# Side-chain substitutions in a minibinder against the vipoxin A chain

Target sequence: NLFQFGDMILQKTGKEAVHSYAIYGCYCGWGGQGRAQDATDRCCFAQDCCYGRVNDCNPKTATYTYSFENGDIVCGDNDLCLRAVCECDRAAAICLGENVNTYDKNYEYYSISHCTEESEQC

Starting binder sequence: NKEEFFKAAKKLKKYIKKSKDVDEEEKDFMLKGLDEAEDLYDSGKEIKKAVLKKLMIAAIFYRKTQNEEVKEELLYQVKQN

Structure prediction before any mutation:
Amino acid sequence: NLFQFGDMILQKTGKEAVHSYAIYGCYCGWGGQGRAQDATDRCCFAQDCCYGRVNDCNPKTATYTYSFENGDIVCGDNDLCLRAVCECDRAAAICLGENVNTYDKNYEYYSISHCTEESEQC
Amino acid sequence: NKEEFFKAAKKLKKYIKKSKDVDEEEKDFMLKGLDEAEDLYDSGKEIKKAVLKKLMIAAIFYRKTQNEEVKEELLYQVKQN
């Protein structure tokens, strides 16, 4: 679920998920539309696309099993759908960490109403 | 403080229950999450976790609904932390 993803974000970026990523750009947080604004936002766009490939559980609310091992995120013993959600979140957290150096505070608490360009396709 | 936390949580629950932009599964997730945050705060041992959980739910709700009163409260609470 999104609280579990928030833990992954903290692990990989050093940033607290609510303040930094819950309402960032056009795709970070719940929902998304328009054009991804930067590399960080593109991580969230990719996560949304990954979620779109998940059909048998709700990727935002479903609770999976995971752990942290030597700084790595390990998706545990899950059914196929929960495993897929965990892998979506793991890939997104890694992506956010890889792009933290270009994180732009101007996209914090960004209104989705500014995301008026044609929505990108997965 | 405790009084401010529970007042904010109660207000957010009311917004969630009244919303037409959030489906019933999403409402249940958010309302359960707020109940859990209140329990964590009452325990006295995980106050920071309780606060972050409430703030995450406020962010999710704002993103889904664009409720500007929830956004303003969220920004206020973030500045206090």

The target is the vipoxin A chain, an acidic phospholipase A2 homolog from Vipera ammodytes meridionalis, and the binder is a helical miniprotein of 81 residues. Every structure and binding effect here is computed, so treat each as a plausible estimate that has not been measured.

The site includes the target's helical residues Leu2, Phe3 and Val18 and its loop residues Ile23, Trp30, Asn58, Thr61 and Tyr109. Binder helix 3 runs across the middle, helix 2 lies toward target Thr61, and helix 4 meets target Tyr109. Each design is built on and compared with the reference, meaning the best binder so far.

## 1. M56F/R63W/K71V

With M56F/R63W/K71V in place, the binder is predicted to fall far short of the starting reference. In helix 3, Met56 originally rests on target Phe3 and Val18, while Arg63 hydrogen-bonds to the target backbone. Lys71 in helix 4 only grazes target Tyr109. The variant cannot be placed reliably on the target, and the three effects cannot be separated.

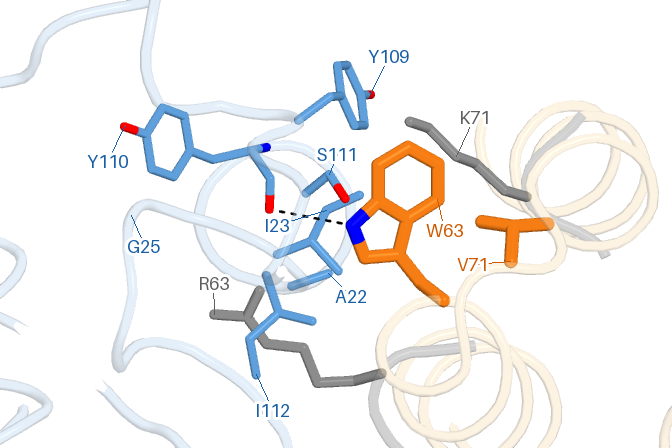
R63W and K71V near target Ile23, Tyr109 and Tyr110, with old side chains in gray, new ones in orange and target residues in blue. These views use one predicted model apiece and draw its polar contacts as dashes; the text follows the consensus of the predictions, so the two can differ.

## 2. R63A

Carrying R63A, the binder is expected to attach far less firmly. Its Arg63 lies against target Ile23 and Trp30 and hydrogen-bonds to the backbone of target Tyr24, Gly25, Cys28 and Tyr110. Alanine has neither that reach nor any side-chain donors, and no dependable complex emerges. This suggests that the arginine is an anchor.

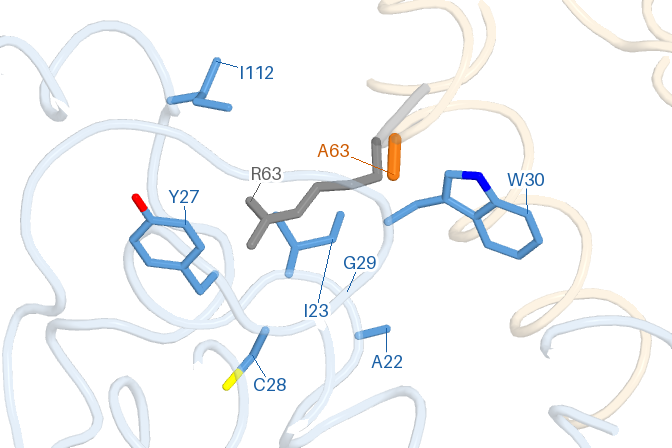
R63A beside target Ile23, Cys28 and Trp30.

## 3. R63Y

If R63Y goes ahead, the reference is predicted to remain by far the better binder. Tyrosine offers bulk and a hydroxyl, yet the binding mode is again uncertain. Size alone seems insufficient: a rigid ring probably cannot mimic a flexible arginine donating hydrogen bonds to several backbone carbonyls.

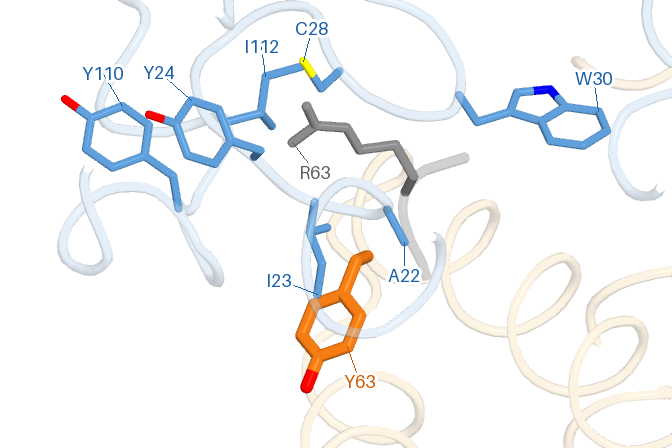
R63Y among target Ile23, Tyr24, Trp30 and Tyr110.

## 4. L52Y

With L52Y in place, the modelled binder outbinds the reference. Leu52 in helix 3 contacts only target Glu16. Tyrosine keeps that contact, reaches target Val18 and hydrogen-bonds to the backbone of target Phe3, so its greater length and polar tip plausibly account for the gain. This design becomes the reference.

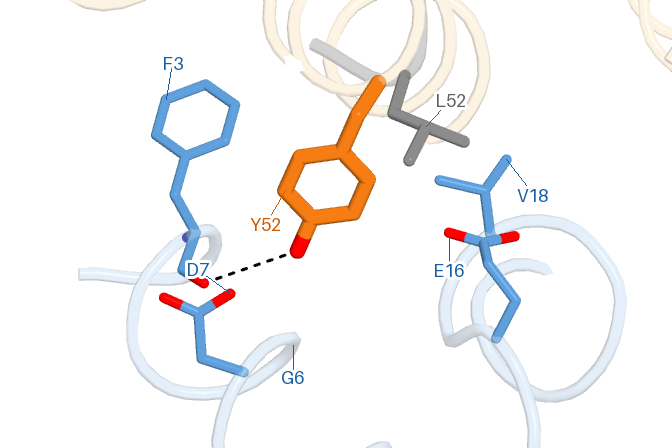
L52Y with target Phe3, Glu16 and Val18.

## 5. F29Q

Carrying F29Q, the binder is predicted to hold the target much more weakly. Phe29 in helix 2 sits against target Asn1, Phe3 and Thr61, whereas the glutamine variant has no trustworthy placement. A flexible polar amide is probably a poor replacement for a broad hydrophobic face beside the target's own aromatic ring.

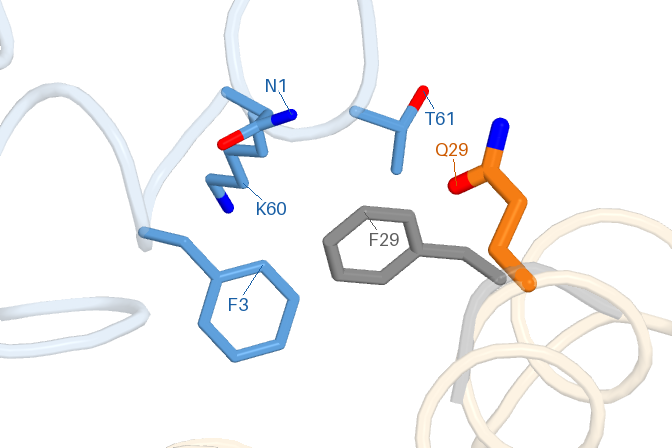
F29Q, overlaid on the earlier design's pose, near target Asn1, Phe3 and Thr61.

## 6. I60V

If I60V goes ahead, the reference is expected to be outperformed. Like isoleucine, valine at this helix 3 position touches target Leu2 and Trp30. The differences lie elsewhere: binder Glu25 gains a hydrogen bond to target Thr61 and binder Phe29 reaches target Leu2, while binder Tyr52 loses its backbone hydrogen bond and binder Val78 eases off target His19.

Trimming the side chain may let helix 2 settle closer. I60V joins L52Y in the reference.

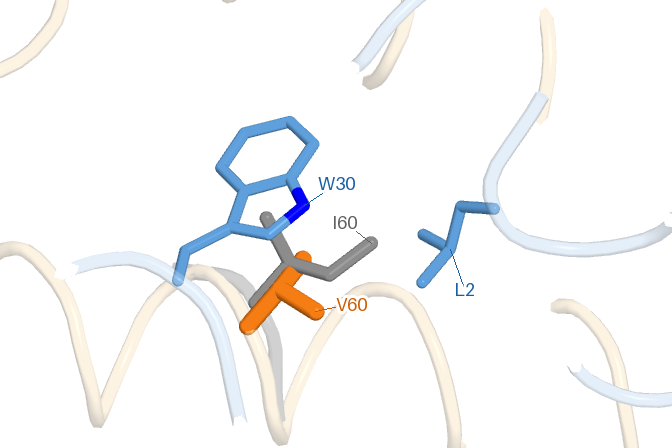
I60V next to target Leu2 and Trp30.

## 7. E46L

With E46L in place, the binder is computed to underperform the reference. Position 46 lies in a binder loop, where neither glutamate nor leucine makes lasting contact with the target. The contacts do not explain this loss.

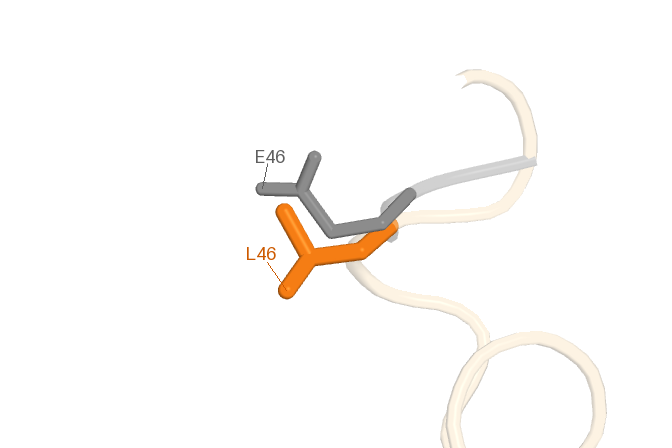
E46L, with no target residue near enough to draw.

## 8. M56V

Carrying M56V, the binder is predicted to attach far less firmly. In the reference, its Met56 spans target Leu2, Phe3, Ala17 and Val18, of which valine retains only Val18. Binder Phe29 and Val60 also lose target Leu2, and binder Glu25 loses its hydrogen bond to target Thr61. A short, branched side chain apparently cannot fill this hydrophobic patch as methionine does.

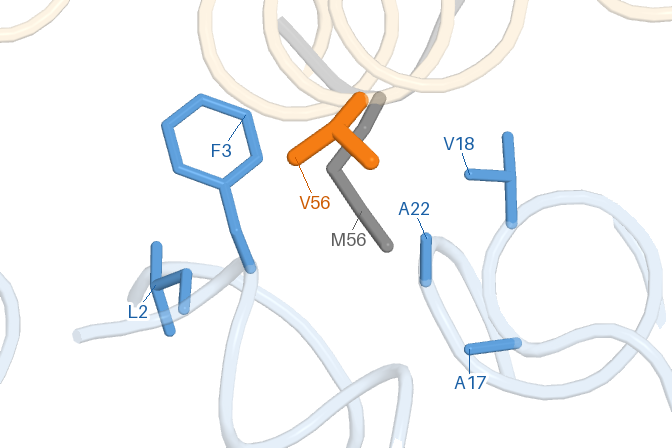
M56V facing target Leu2, Phe3, Ala17 and Val18.

## 9. K53M

If K53M goes ahead, predicted binding roughly matches the reference, which stays unchanged. Both side chains lean on target Phe3 from helix 3, suggesting that lysine contributes through its hydrocarbon stem more than its charge. Binder Tyr52 shifts from target Glu16 to Phe3, and binder Val78 regains target His19, without a net benefit.

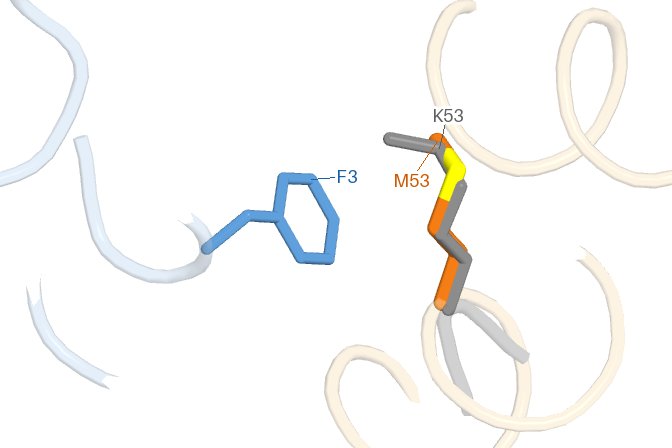
K53M alongside target Phe3.

## 10. K53S

With K53S in place, the binder is expected to bind less well than the reference. Serine still touches target Phe3, and binder Val78 again picks up target His19, so no lost contact accounts for the decline. Since lysine and methionine fare alike, a longer side chain may simply cover the target's ring better.

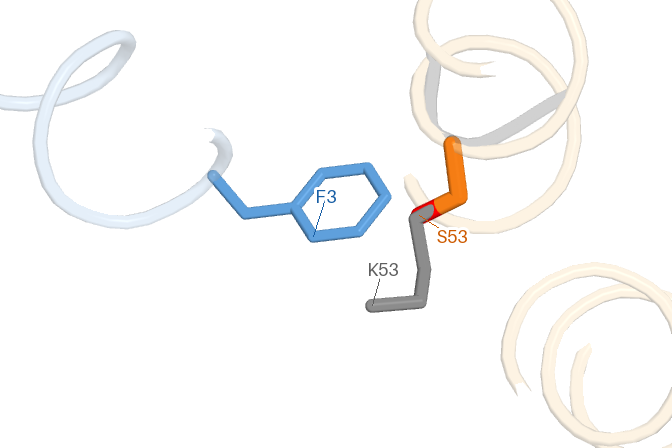
K53S alongside target Phe3.

## 11. E26L/A59Q/V60A

Carrying E26L/A59Q/V60A, the binder is predicted to grip far more weakly. In the reference, binder Glu26 and Val60 both meet target Trp30, and binder Ala59 sits against target Ile23. The variant yields no reliable complex. Glutamine might crowd the space that alanine occupies, but no substitution is isolated here.

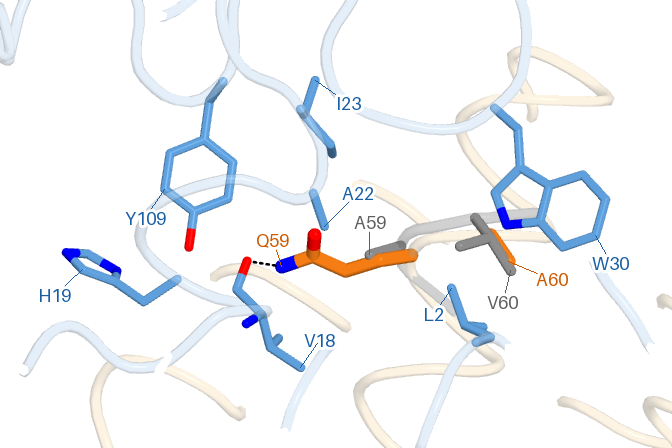
A59Q and V60A near target Leu2, Ile23 and Trp30.

## 12. E25N/Y52F/K53W

If E25N/Y52F/K53W goes ahead, the reference is expected to stay much the stronger binder. The substitutions shorten binder Glu25, which hydrogen-bonds to target Asn58 and Thr61, remove the hydroxyl of binder Tyr52, and put a bulky indole beside target Phe3. With the variant's placement uncertain, any of them could be responsible.

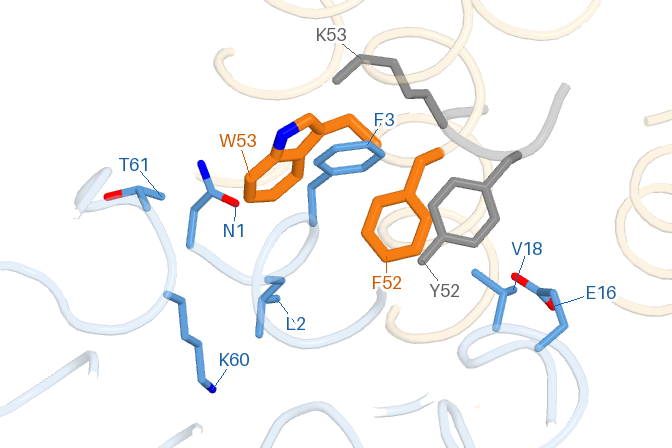
Y52F and K53W near target Phe3, Glu16 and Val18.

## 13. F29I/R63N/K64M

With F29I/R63N/K64M in place, predicted binding drops far below the reference, and no convincing pose is found. Replacing binder Lys64 removes a positive charge near target Lys60, which in principle should help. However, the design also gives up binder Phe29 and Arg63, and the earlier single substitutions make those losses the likelier causes.

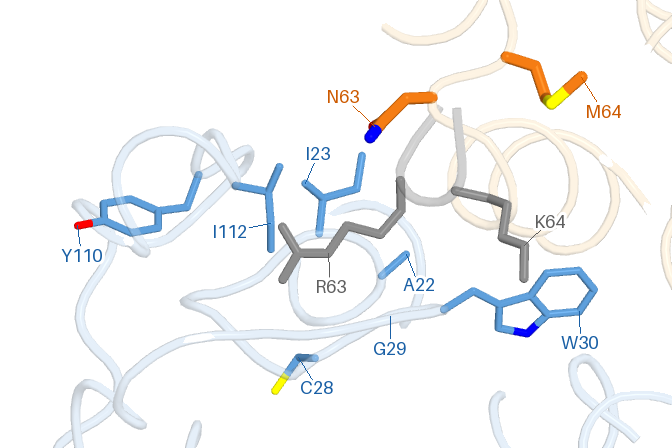
R63N and K64M, overlaid on the earlier design's pose, near target Ile23, Gly29 and Trp30.

## 14. V60A/K64Q/V78I

Carrying V60A/K64Q/V78I, the binder is predicted to attach far more firmly, and all three substitutions enter the reference. Gln64 in helix 3 removes the like-charge pairing with target Lys60, lies against target Trp30 and hydrogen-bonds to its backbone. Binder Ala60 keeps target Trp30 but releases Leu2. In helix 4, Ile78 rests on target Tyr109, which valine only brushes.

Binder Phe29 now reaches target Trp30 too, and binder Arg63 trades backbone bonds to target Tyr24, Gly25 and Tyr110 for ones to Cys26 and Gly31. A closer fit around the target's Trp30 loop is a reasonable reading, though no single substitution can take the credit. V60A also appears in design 11, so its outcome evidently depends on what accompanies it.

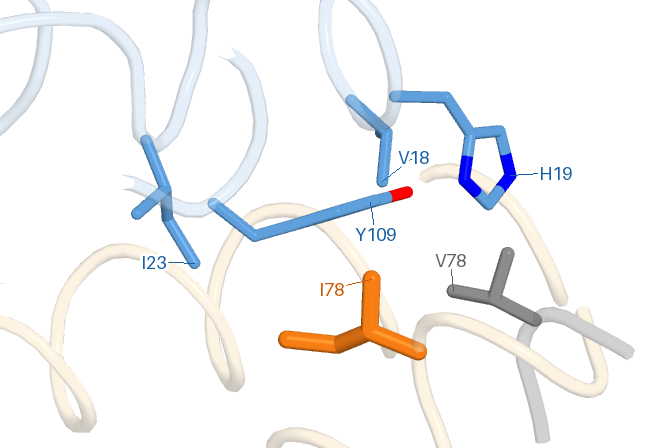
V78I, with the old binder overlaid on the new pose, near target His19, Ile23 and Tyr109.

## 15. A60I/R63Y/K79F

If A60I/R63Y/K79F goes ahead, the reference is computed to bind far better. The design restores bulk beside target Trp30, removes the arginine and replaces helix 4's Lys79, which contacts target Tyr109. It has no well-defined binding mode. R63Y is damaging alone in design 3 and may suffice to explain this.

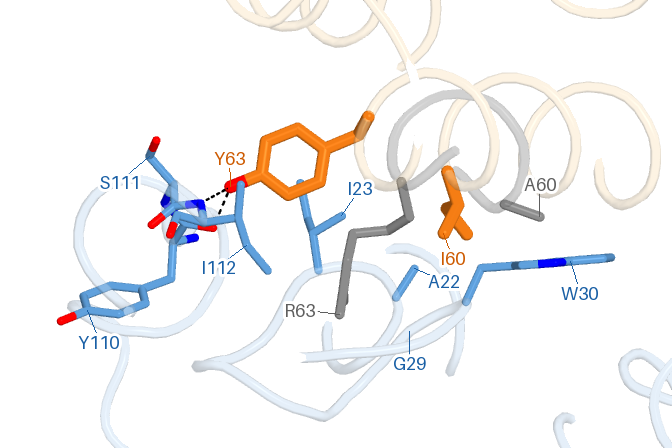
R63Y and A60I near target Ile23, Gly29 and Trp30.

## 16. L55G

With L55G in place, the modelled binder about equals the reference, so leucine stays. Leu55 in helix 3 lies against target Val18, which glycine hardly reaches. Meanwhile, binder Tyr52 leaves target Glu16 for Phe3 and Gly6, hydrogen-bonding to the target's Phe3 backbone. Either the leucine contact matters little or this shift compensates.

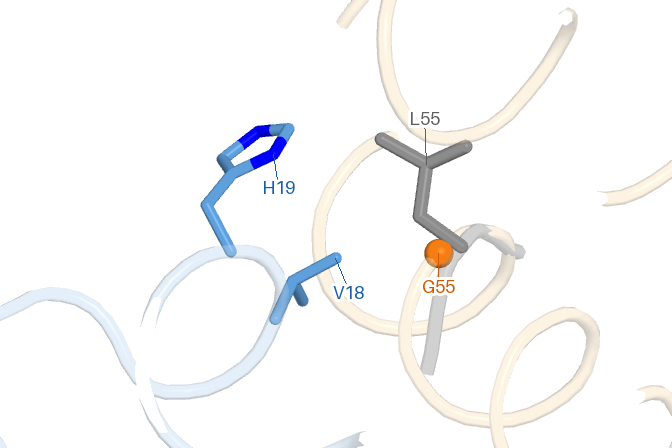
L55G beside target Val18 and His19.

## 17. E26D/F29L/M56H

Carrying E26D/F29L/M56H, the binder is expected to attach much less firmly. Its Asp26 gains a hydrogen bond to target Trp30, but its Leu29 loses target Asn1, Leu2, Phe3 and Thr61, and its His56 loses target Phe3 and Ala17. Binder Glu25 also lets go of target Asn58 and Thr61. Thinner hydrophobic packing probably outweighs the polar gains, although the individual effects are not separated.

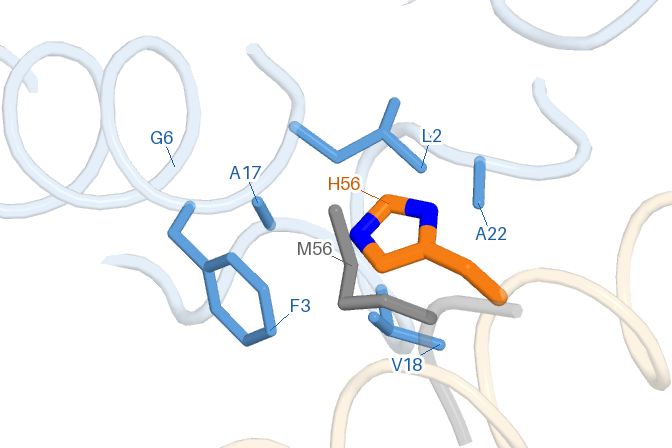
M56H facing target Leu2, Phe3, Ala17 and Val18.

## 18. Y62F

If Y62F goes ahead, the reference is predicted to be roughly matched, and it is retained. Either ring at this helix 3 position covers target Ile23, so the hydroxyl seems dispensable. Elsewhere, binder Arg63 gains a hydrogen bond to the backbone of target Trp30, while binder Glu25 loses one to target Asn58.

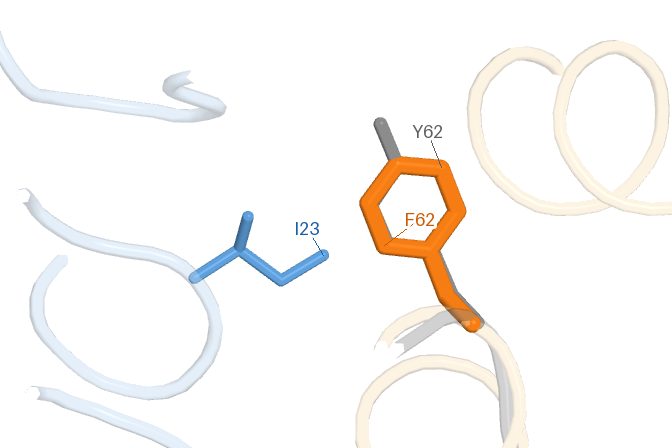
Y62F next to target Ile23.

## 19. E26Y

With E26Y in place, the binder is predicted to underperform the reference by a wide margin. Tyrosine in helix 2 keeps glutamate's contact with target Trp30 and adds target Lys60 and Thr61. Other contacts appear too, but binder Tyr52 loses target Glu16, and binder Arg63 loses target Ile23 and its bond to the Gly31 backbone.

The larger ring may nudge the binder out of position, and losing a negative charge near target Lys60 could also hurt. Extra contacts do not guarantee a better fit.

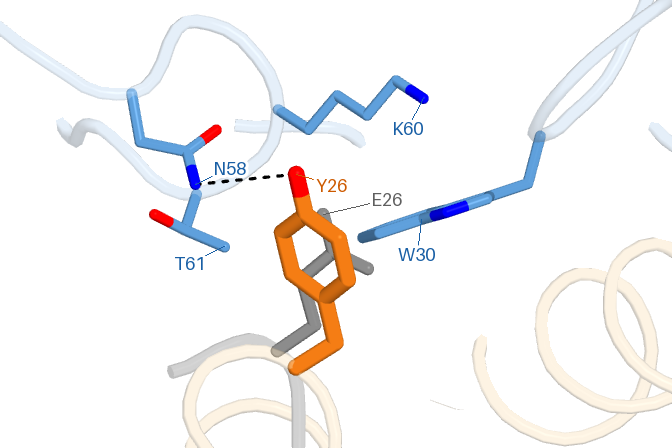
E26Y among target Trp30, Asn58, Lys60 and Thr61.

## What this target wants from a binder

Design 14 is the best overall. It carries L52Y/I60A/K64Q/V78I relative to the start and is predicted to bind far better, with a confidently modelled interface.

Final binder sequence: NKEEFFKAAKKLKKYIKKSKDVDEEEKDFMLKGLDEAEDLYDSGKEIKKAVYKKLMIAAAFYRQTQNEEVKEELLYQIKQN

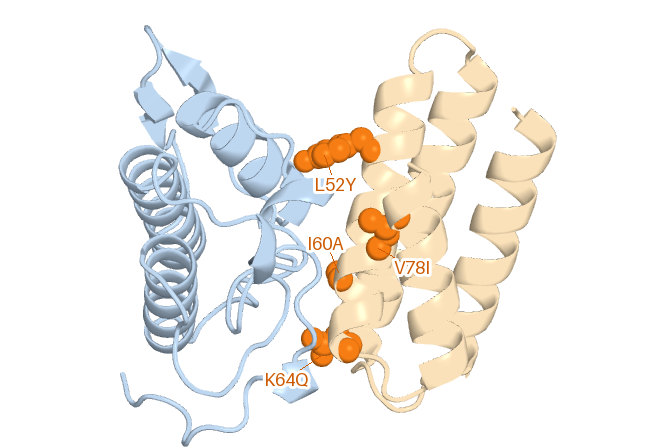
The whole final complex, with the target in pale blue, the binder in pale orange and the side chains that differ from the start as orange spheres.

The predictions favor an interface built on binder Arg63, Phe29 and Met56. Position 63 wants a long hydrogen-bond donor for the backbone of the target's Cys26 to Gly31 loop. Position 29 wants an aromatic face against the target's N-terminus, and position 56 a long, flexible hydrophobic chain spanning target Leu2, Phe3, Ala17 and Val18.

Around that core, the predictions prefer tyrosine at binder position 52, a long side chain such as lysine or methionine at 53, and something smaller than isoleucine at 60. Binder Gln64 and Ile78 are favored as a set with Ala60, while glycine at 55 and phenylalanine at 62 are each tolerated.

They argue against replacing the three core residues, shortening binder position 53 to serine, or exchanging binder Glu26 for a bulky tyrosine. Even away from the interface, swapping binder Glu46 for leucine carries a predicted cost.